# Mutating a minibinder against YbgC

The target was the bacterial acyl-CoA thioester hydrolase YbgC.

Target sequence: MYTTRIYYQDTDAGGVVYFANYLKFFEKSWFEYLFSIGISIPEWERQDTYIIIRNVTLELLEKLRYGDIIQVITSITEVRNAYFILSHTVNKDGKTITKGETKMVCINGKGKPKRIPEEFKEHLLANTAPVSRQPL

Starting binder: GKLTLLERIEKAALKFEEEFNREFRRLLGEVPAKKHVNIEIKGDWVFVEAEARGYTIKKHKPIPKN

The predicted pose of the binder on its target:
């Protein structure tokens, strides 16, 4: 779980968080989450393995403002050979105010797609939440 | 370069948001709190779609270079 306060640098002139800034909040959350399950992004980058964003969706339910304190919770919902999917919830005062989903793809240092290394994938699989498959 | 791909996408997306906010104010009289946003990377392009109250706004820009 990643906890932060909202500062003016995160907001527009009216003190409301830009939706693009959720990408920073998600990144800090998934960095800490992956680290906690045995995945060091910097270490894998030194081994020519990079994860990059392919797609992000946001469901914004309520504005965030300057001075708010939020918690960002990240979980793994899907793991495949060359990508995985993260789910995010953003909570304020015990209430979910934003939901997000990030599709992460694996590439090498030359930007070419590659399979997720087996050790990396094993950490992801061991920590995949029991989330319903996409039945609909 | 010094900026990561994520930082470059964030920078592009921030420029989109001011454009989206201007369009939402024109269409709705305000910037709605409730929105669905999709950000997609295709090649060297960032595509952003924002939907609120039955209106959908789509923009795309090249990913900024380092």
């Amino acid at each position: 779980m990643y906890t932060t306060r909202i500062y003016y640098q995160d907001t527009d002139a009216g003190g409301v968080v830009y939706f693009a800034n959720y990408l920073k909040f998600f990144e800090k959350s998934w960095f800490e989450y992956l680290f906690s399950i045995g995945i060091s992004i910097p270490e894998w980058e030194r081994q020519d393995t990079y994860i990059i964003i392919r797609n992000v969706t946001l469901e914004l339910l309520e504005k965030l403002r300057y001075g708010d304190i939020i918690q960002v919770i990240t979980s793994i919902t899907e793991v495949r050979n060359a990508y995985f999917i993260l789910s995010h919830t953003v909570n304020k005062d015990g209430k979910t105010i934003t939901k997000g989903e990030t599709k992460m793809v694996c590439i090498n240092g030359k930007g070419k797609p590659k399979r997720i290394p087996e050790e990396f994938k094993e950490h992801l699989l061991a920590n995949t939440a029991p989330v319903s498959r996409q039945p609909l | 370069g010094k900026l990561t791909l994520l930082e470059r996408i964030e920078k592009a997306a921030l420029k989109f948001e001011e454009e989206f906010n201007r369009e939402f104010r024109r269409l709705l009289g305000e910037v709605p709190a409730k929105k669905h946003v999709n950000i997609e990377i295709k090649g060297d392009w960032v595509f952003v779609e924002a939907e609120a109250r039955g209106y959908t706004i789509k923009k795309h820009k090249p990913i900024p270079k380092n």

Every structure and binding outcome here was predicted by computer, and none was measured.

## The helix face and the paired strand

The first candidate, E17K+F20W, was predicted to bind worse than the start. Binder E17 had hydrogen-bonded to the backbone of target F19 and A20, where a helix begins and exposed amides suit a carboxylate. Lysine cannot accept those bonds, a likely cost, though the tryptophan may share the blame.

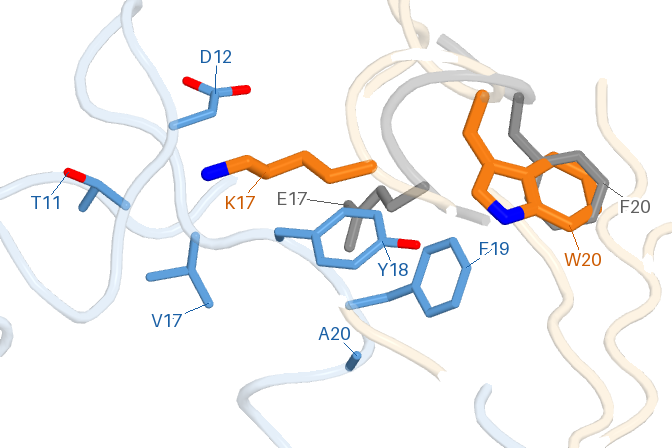
E17K+F20W near target D12, Y18, F19 and A20, with old side chains gray, new ones orange and target residues blue. Only one of the repeated predictions is pictured each time, with dashes for its possible hydrogen bonds; the text follows the consensus of the predictions, so the two can differ.

K34T+V37L+I41S also came out behind in the prediction. The binder's strand stayed paired with the target's, and L37 reached target L60, but serine gave up isoleucine's packing against target I53 and R54. Backbone pairing alone may not suffice.

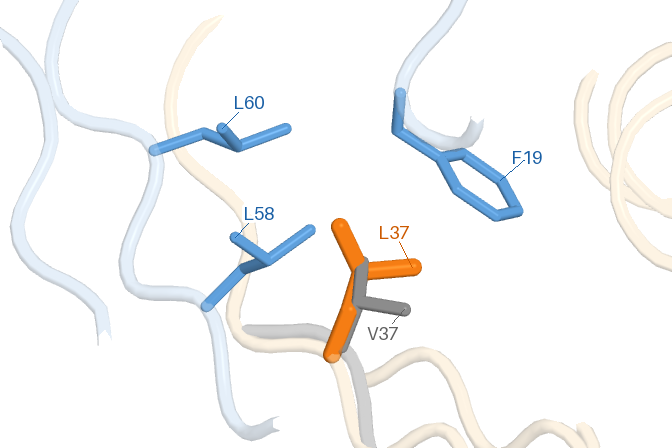
V37L beside target F19, L58 and L60.

With E10V+K35M+H36F, the modelled interface improved. Glutamate had leaned only on target K24, whereas valine also met the nonpolar A20 and L23. Methionine added target F19, and phenylalanine lay across target T57 and E59. Any of these could have helped, and all three entered the parent sequence.

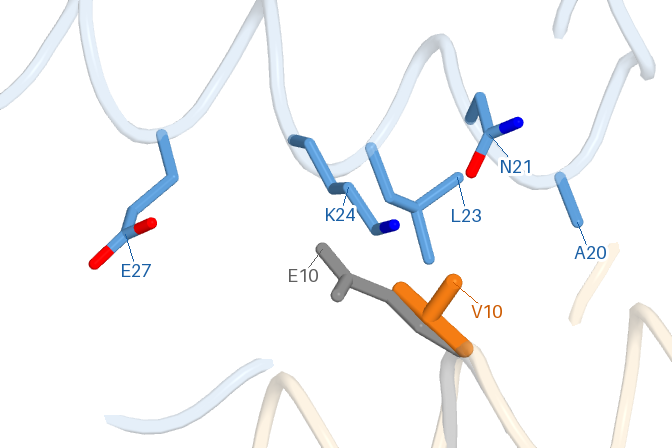
E10V among target A20, L23 and K24.

L14F+V37F+I39A underperformed this new parent in silico. Alanine no longer reached target L23, and although F37 gained target L60, binder M35 lost its packing there and on F19. Larger rings apparently rearranged the contacts without making up for the losses.

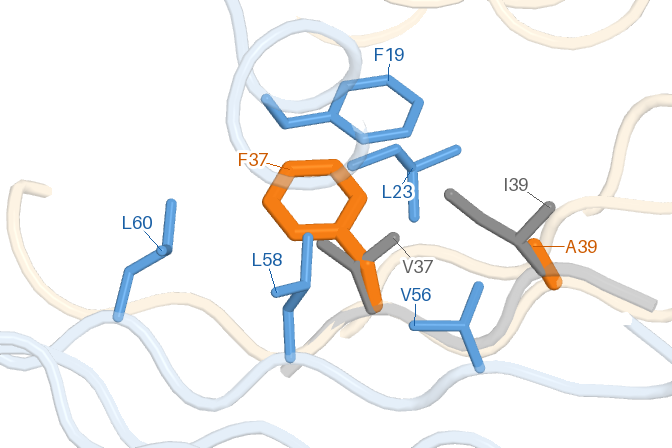
V37F+I39A with target F19, L23, L58 and L60.

A13T+V31L left predicted binding about the same and, like every tie, was not kept. Threonine settled against target F19 and A20, while the backbone bond to target K63 passed from binder position 31 to P32.

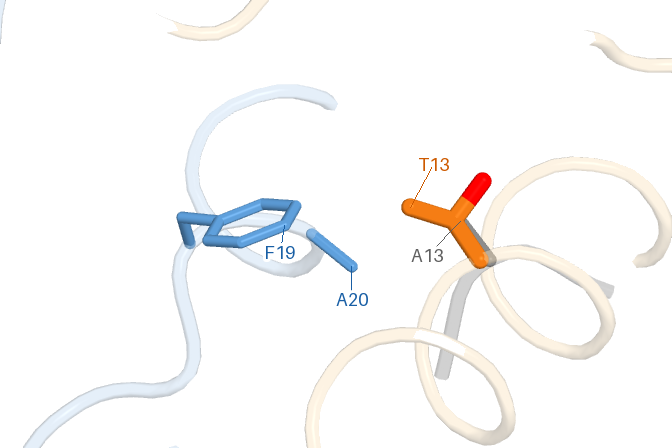
A13T next to target F19 and A20.

## Around target L23, I53 and L60

L6K was expected to reduce affinity. Leucine had rested on target L23, E27 and I53; lysine kept E27 and met W30 but left both aliphatic residues. Hydrophobic contact here seemed worth more than a positive charge near the glutamate.

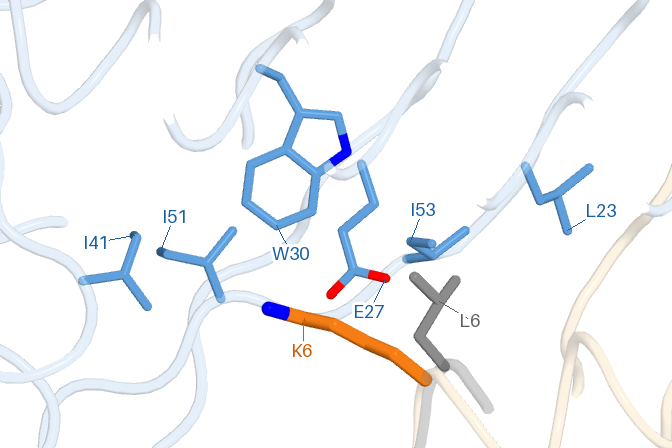
L6K amid target L23, E27, W30 and I53.

M35L+I41M finished level with the parent sequence in the prediction. Leucine still covered target F19 and L60, and methionine I53 and R54, so these exchanges preserved the nonpolar packing.

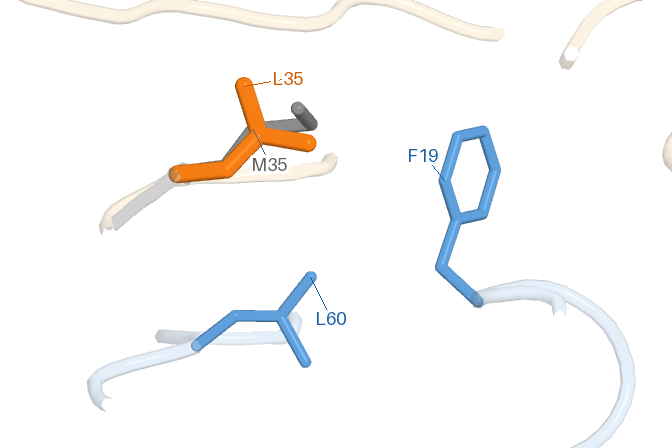
M35L against target F19 and L60.

For L6N+P32E+I41W, the modelled interface deteriorated sharply. Asparagine hydrogen-bonded to the backbone of target I51 and I53 but abandoned L23, while tryptophan, for all its bulk, failed to pack against target I53 and R54. Disturbing two neighboring hydrophobic anchors could explain the size of the drop, although P32E was not tested separately.

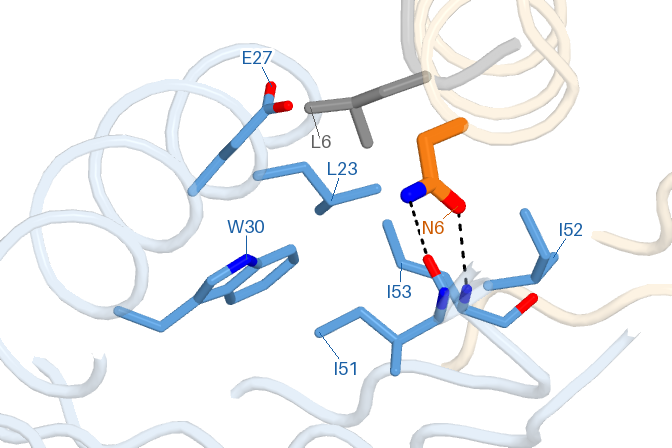
L6N near target L23, I51, I52 and I53.

V10M+M35L+K42G was predicted to bind worse. Binder position 10 lost target A20, and position 35 lost F19. Since M35L had been tolerated before, suspicion fell on the longer side chain at 10 or on glycine, which tends to destabilize strands.

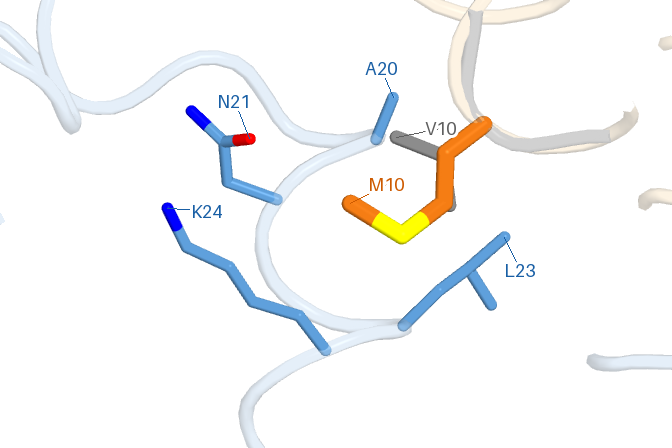
V10M facing target A20, L23 and K24.

I9R+L14I+V48A likewise fell behind in silico. Isoleucine kept leucine's contacts with target Y18 and A20, but alanine could not reach F19, and binder L6 and I39 both came away from target L23. Arginine, which only grazed the target, may also have unsettled this nonpolar region.

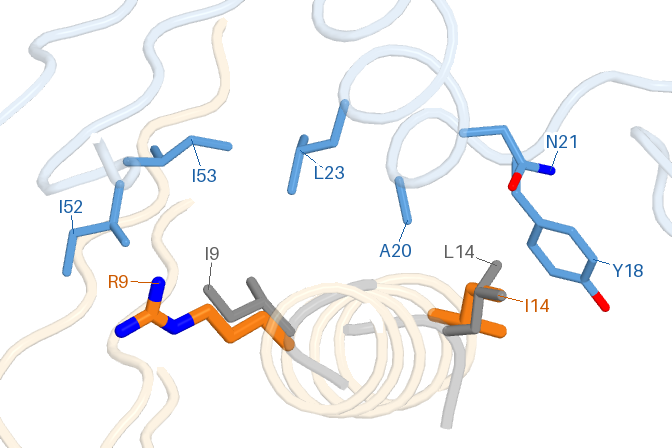
L14I+I9R with target Y18, A20, L23, I52 and I53.

## Target F19 and its surroundings

A33M+V37I made no appreciable difference to expected affinity. Methionine met target K63 as alanine had, and isoleucine, branched and suited to strands like valine, retained target F19 and L58.

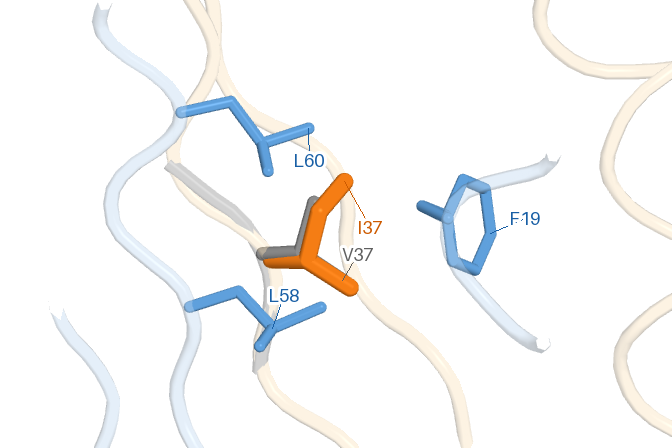
V37I alongside target F19, L58 and L60.

F20I+M35K came out ahead in the prediction and became the parent sequence. The restored lysine lay against target F19 and L60 as methionine had, presumably through its aliphatic stem, while I20 only brushed F19, where phenylalanine had packed. The contacts did not explain the gain.

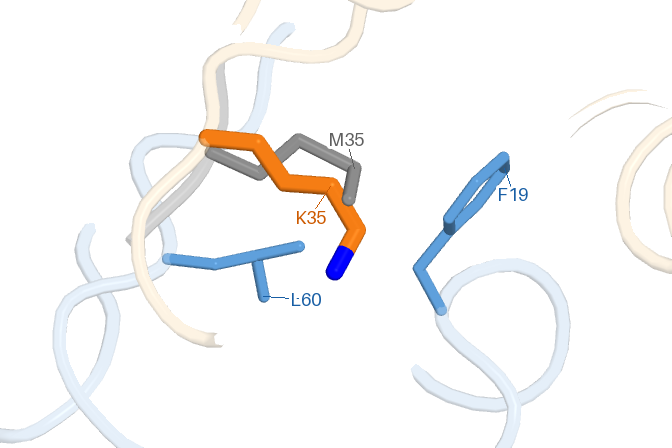
M35K beside target F19 and L60.

F16A was expected to enhance affinity further, and it too was carried forward. Neither residue made lasting contact with the target, but binder I39 shifted from target L23 to F19, and V10 left target A20. The benefit was presumably indirect, perhaps through how the binder's helix sat against its own strands.

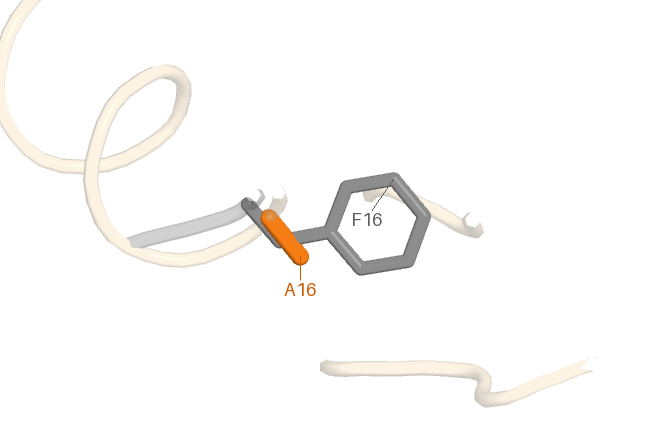
F16A on the binder, with no target residue near enough to draw.

K35M was predicted to bind about as well as this parent. Both side chains covered target F19 and L60, and the backbone bond to L60 persisted. That indifference suggested F20I had driven the earlier paired gain, though the background now included A16.

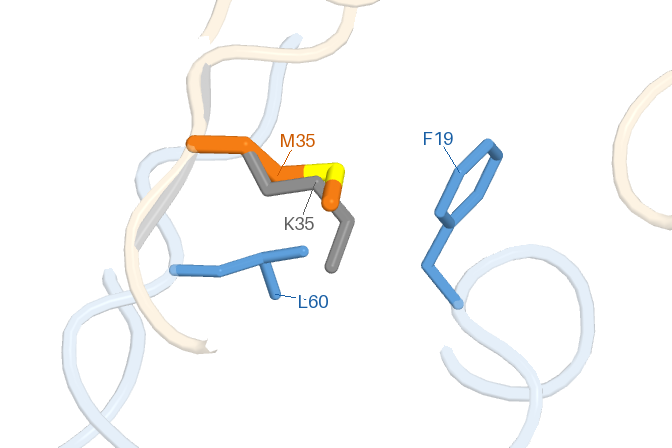
K35M with target F19 and L60.

## Target R54, N55 and the helix edges

N38Y+E40Y left the modelled interface about as good as before. The tyrosines lay on target N55, with Y38 also reaching T57, but the hydrogen bonds from binder positions 38 and 39 to N55 disappeared. New packing may simply have offset lost polar contacts.

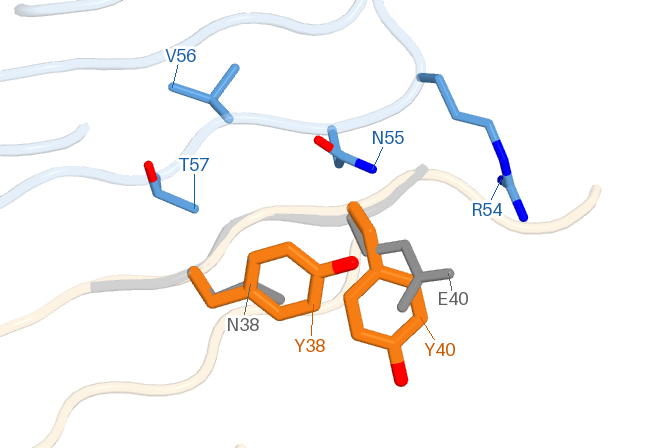
N38Y+E40Y along target R54, N55 and T57.

L6F+E18G+K42A drew even in silico. Phenylalanine kept leucine's partners and added target K24 and W30, and binder E40 formed a salt bridge with target R54. Against that, binder L5 lost target I52 and I39 lost F19. Position 6 seemed to have room for a larger hydrophobe.

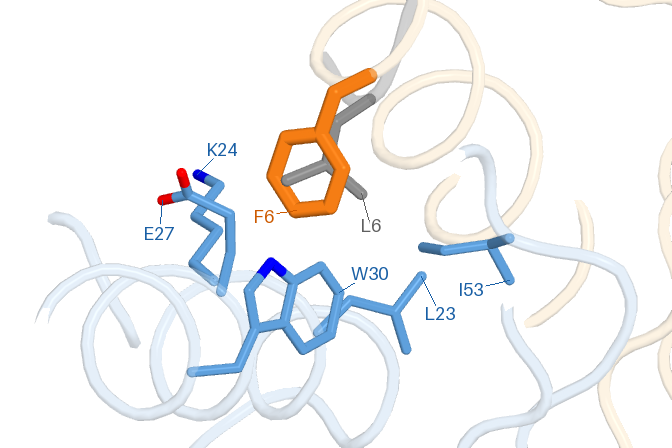
L6F among target L23, K24, E27, W30 and I53.

Expected affinity hardly moved with E40R. Either side chain only skimmed target R54 and N55, probably why reversing the charge mattered so little.

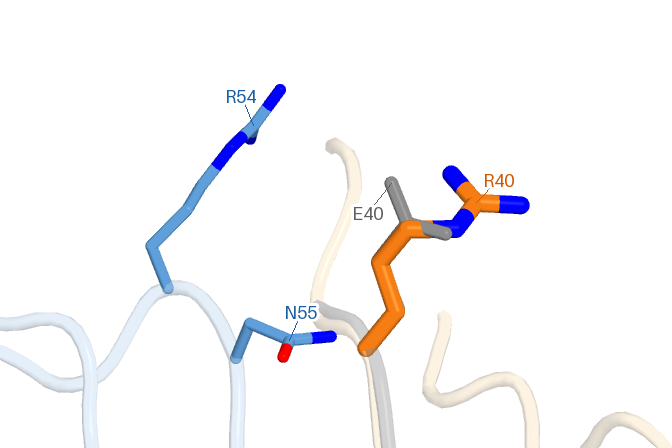
E40R near target R54 and N55.

E18N+I41M also tied in the prediction. Binder position 18 remained at the fringe of target Y18, while methionine held target I53 and added packing on R54, again an adequate substitute for isoleucine.

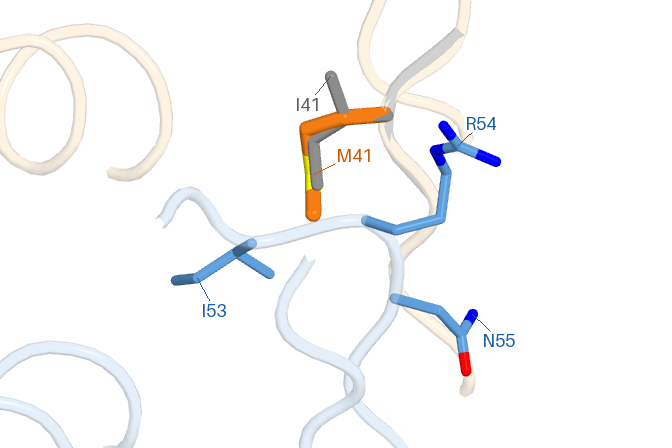
I41M beside target I53, R54 and N55.

V10I+E18R+N21D was predicted to bind much like the parent sequence. Isoleucine kept valine's contacts with target L23 and K24, arginine leaned on target Y18 without evident benefit, and binder position 21 stayed out of the interface.

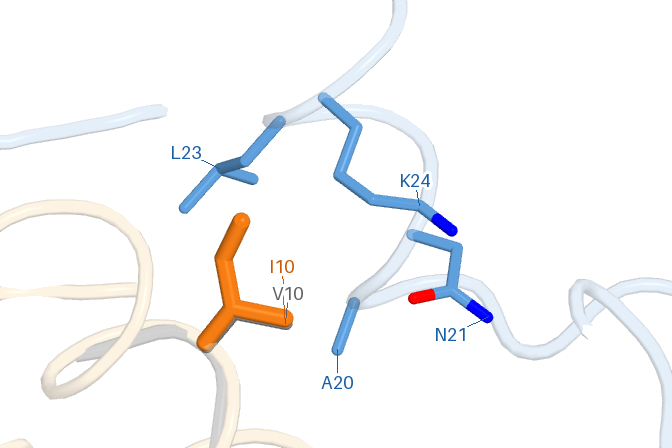
V10I facing target A20, L23 and K24.

## The whole interface

The best design was the candidate that introduced F16A. It carried E10V+F16A+F20I+H36F relative to the start and was predicted to bind far better, with a confidently modelled interface.

Final binder: GKLTLLERIVKAALKAEEEINREFRRLLGEVPAKKFVNIEIKGDWVFVEAEARGYTIKKHKPIPKN

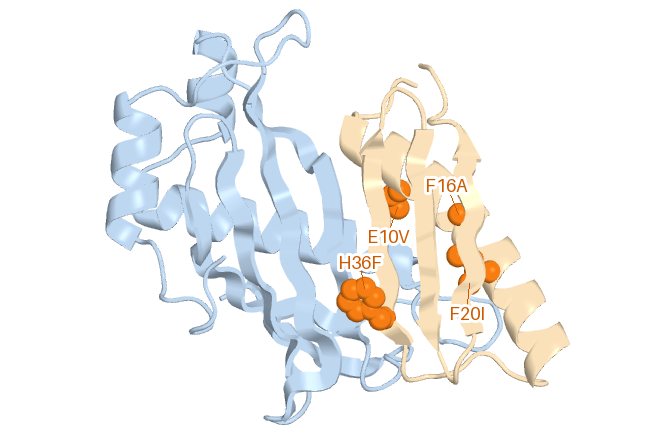
The final complex, with the target pale blue, the binder pale orange and side chains that differ from the start as orange spheres.

The predictions favor a binder that pairs a strand with target R54, V56, L58 and L60, here through the backbone of positions 41, 39, 37 and 35, and covers the adjoining hydrophobic surface. On the binder, that means valine or isoleucine at 37, isoleucine at 39 and valine at 48 around target F19, and isoleucine or methionine at 41 against target I53. Position 35 accepts lysine or methionine, and phenylalanine at 36 can lie over target T57.

On the binder's helix, they favor leucine or phenylalanine at 6 and valine or isoleucine at 10 against target L23, leucine at 14 against target Y18 and A20, and glutamate at 17 to cap the target helix. Smaller nonpolar residues are preferred to phenylalanine at 16 and probably 20, while 18 and 40 tolerate variety.

They disfavor lysine at binder position 6 most directly. From combined mutations, and so less certainly, they also argue against asparagine at 6, lysine at 17, alanine at 39 or 48, serine or tryptophan at 41, and glycine in the paired strand.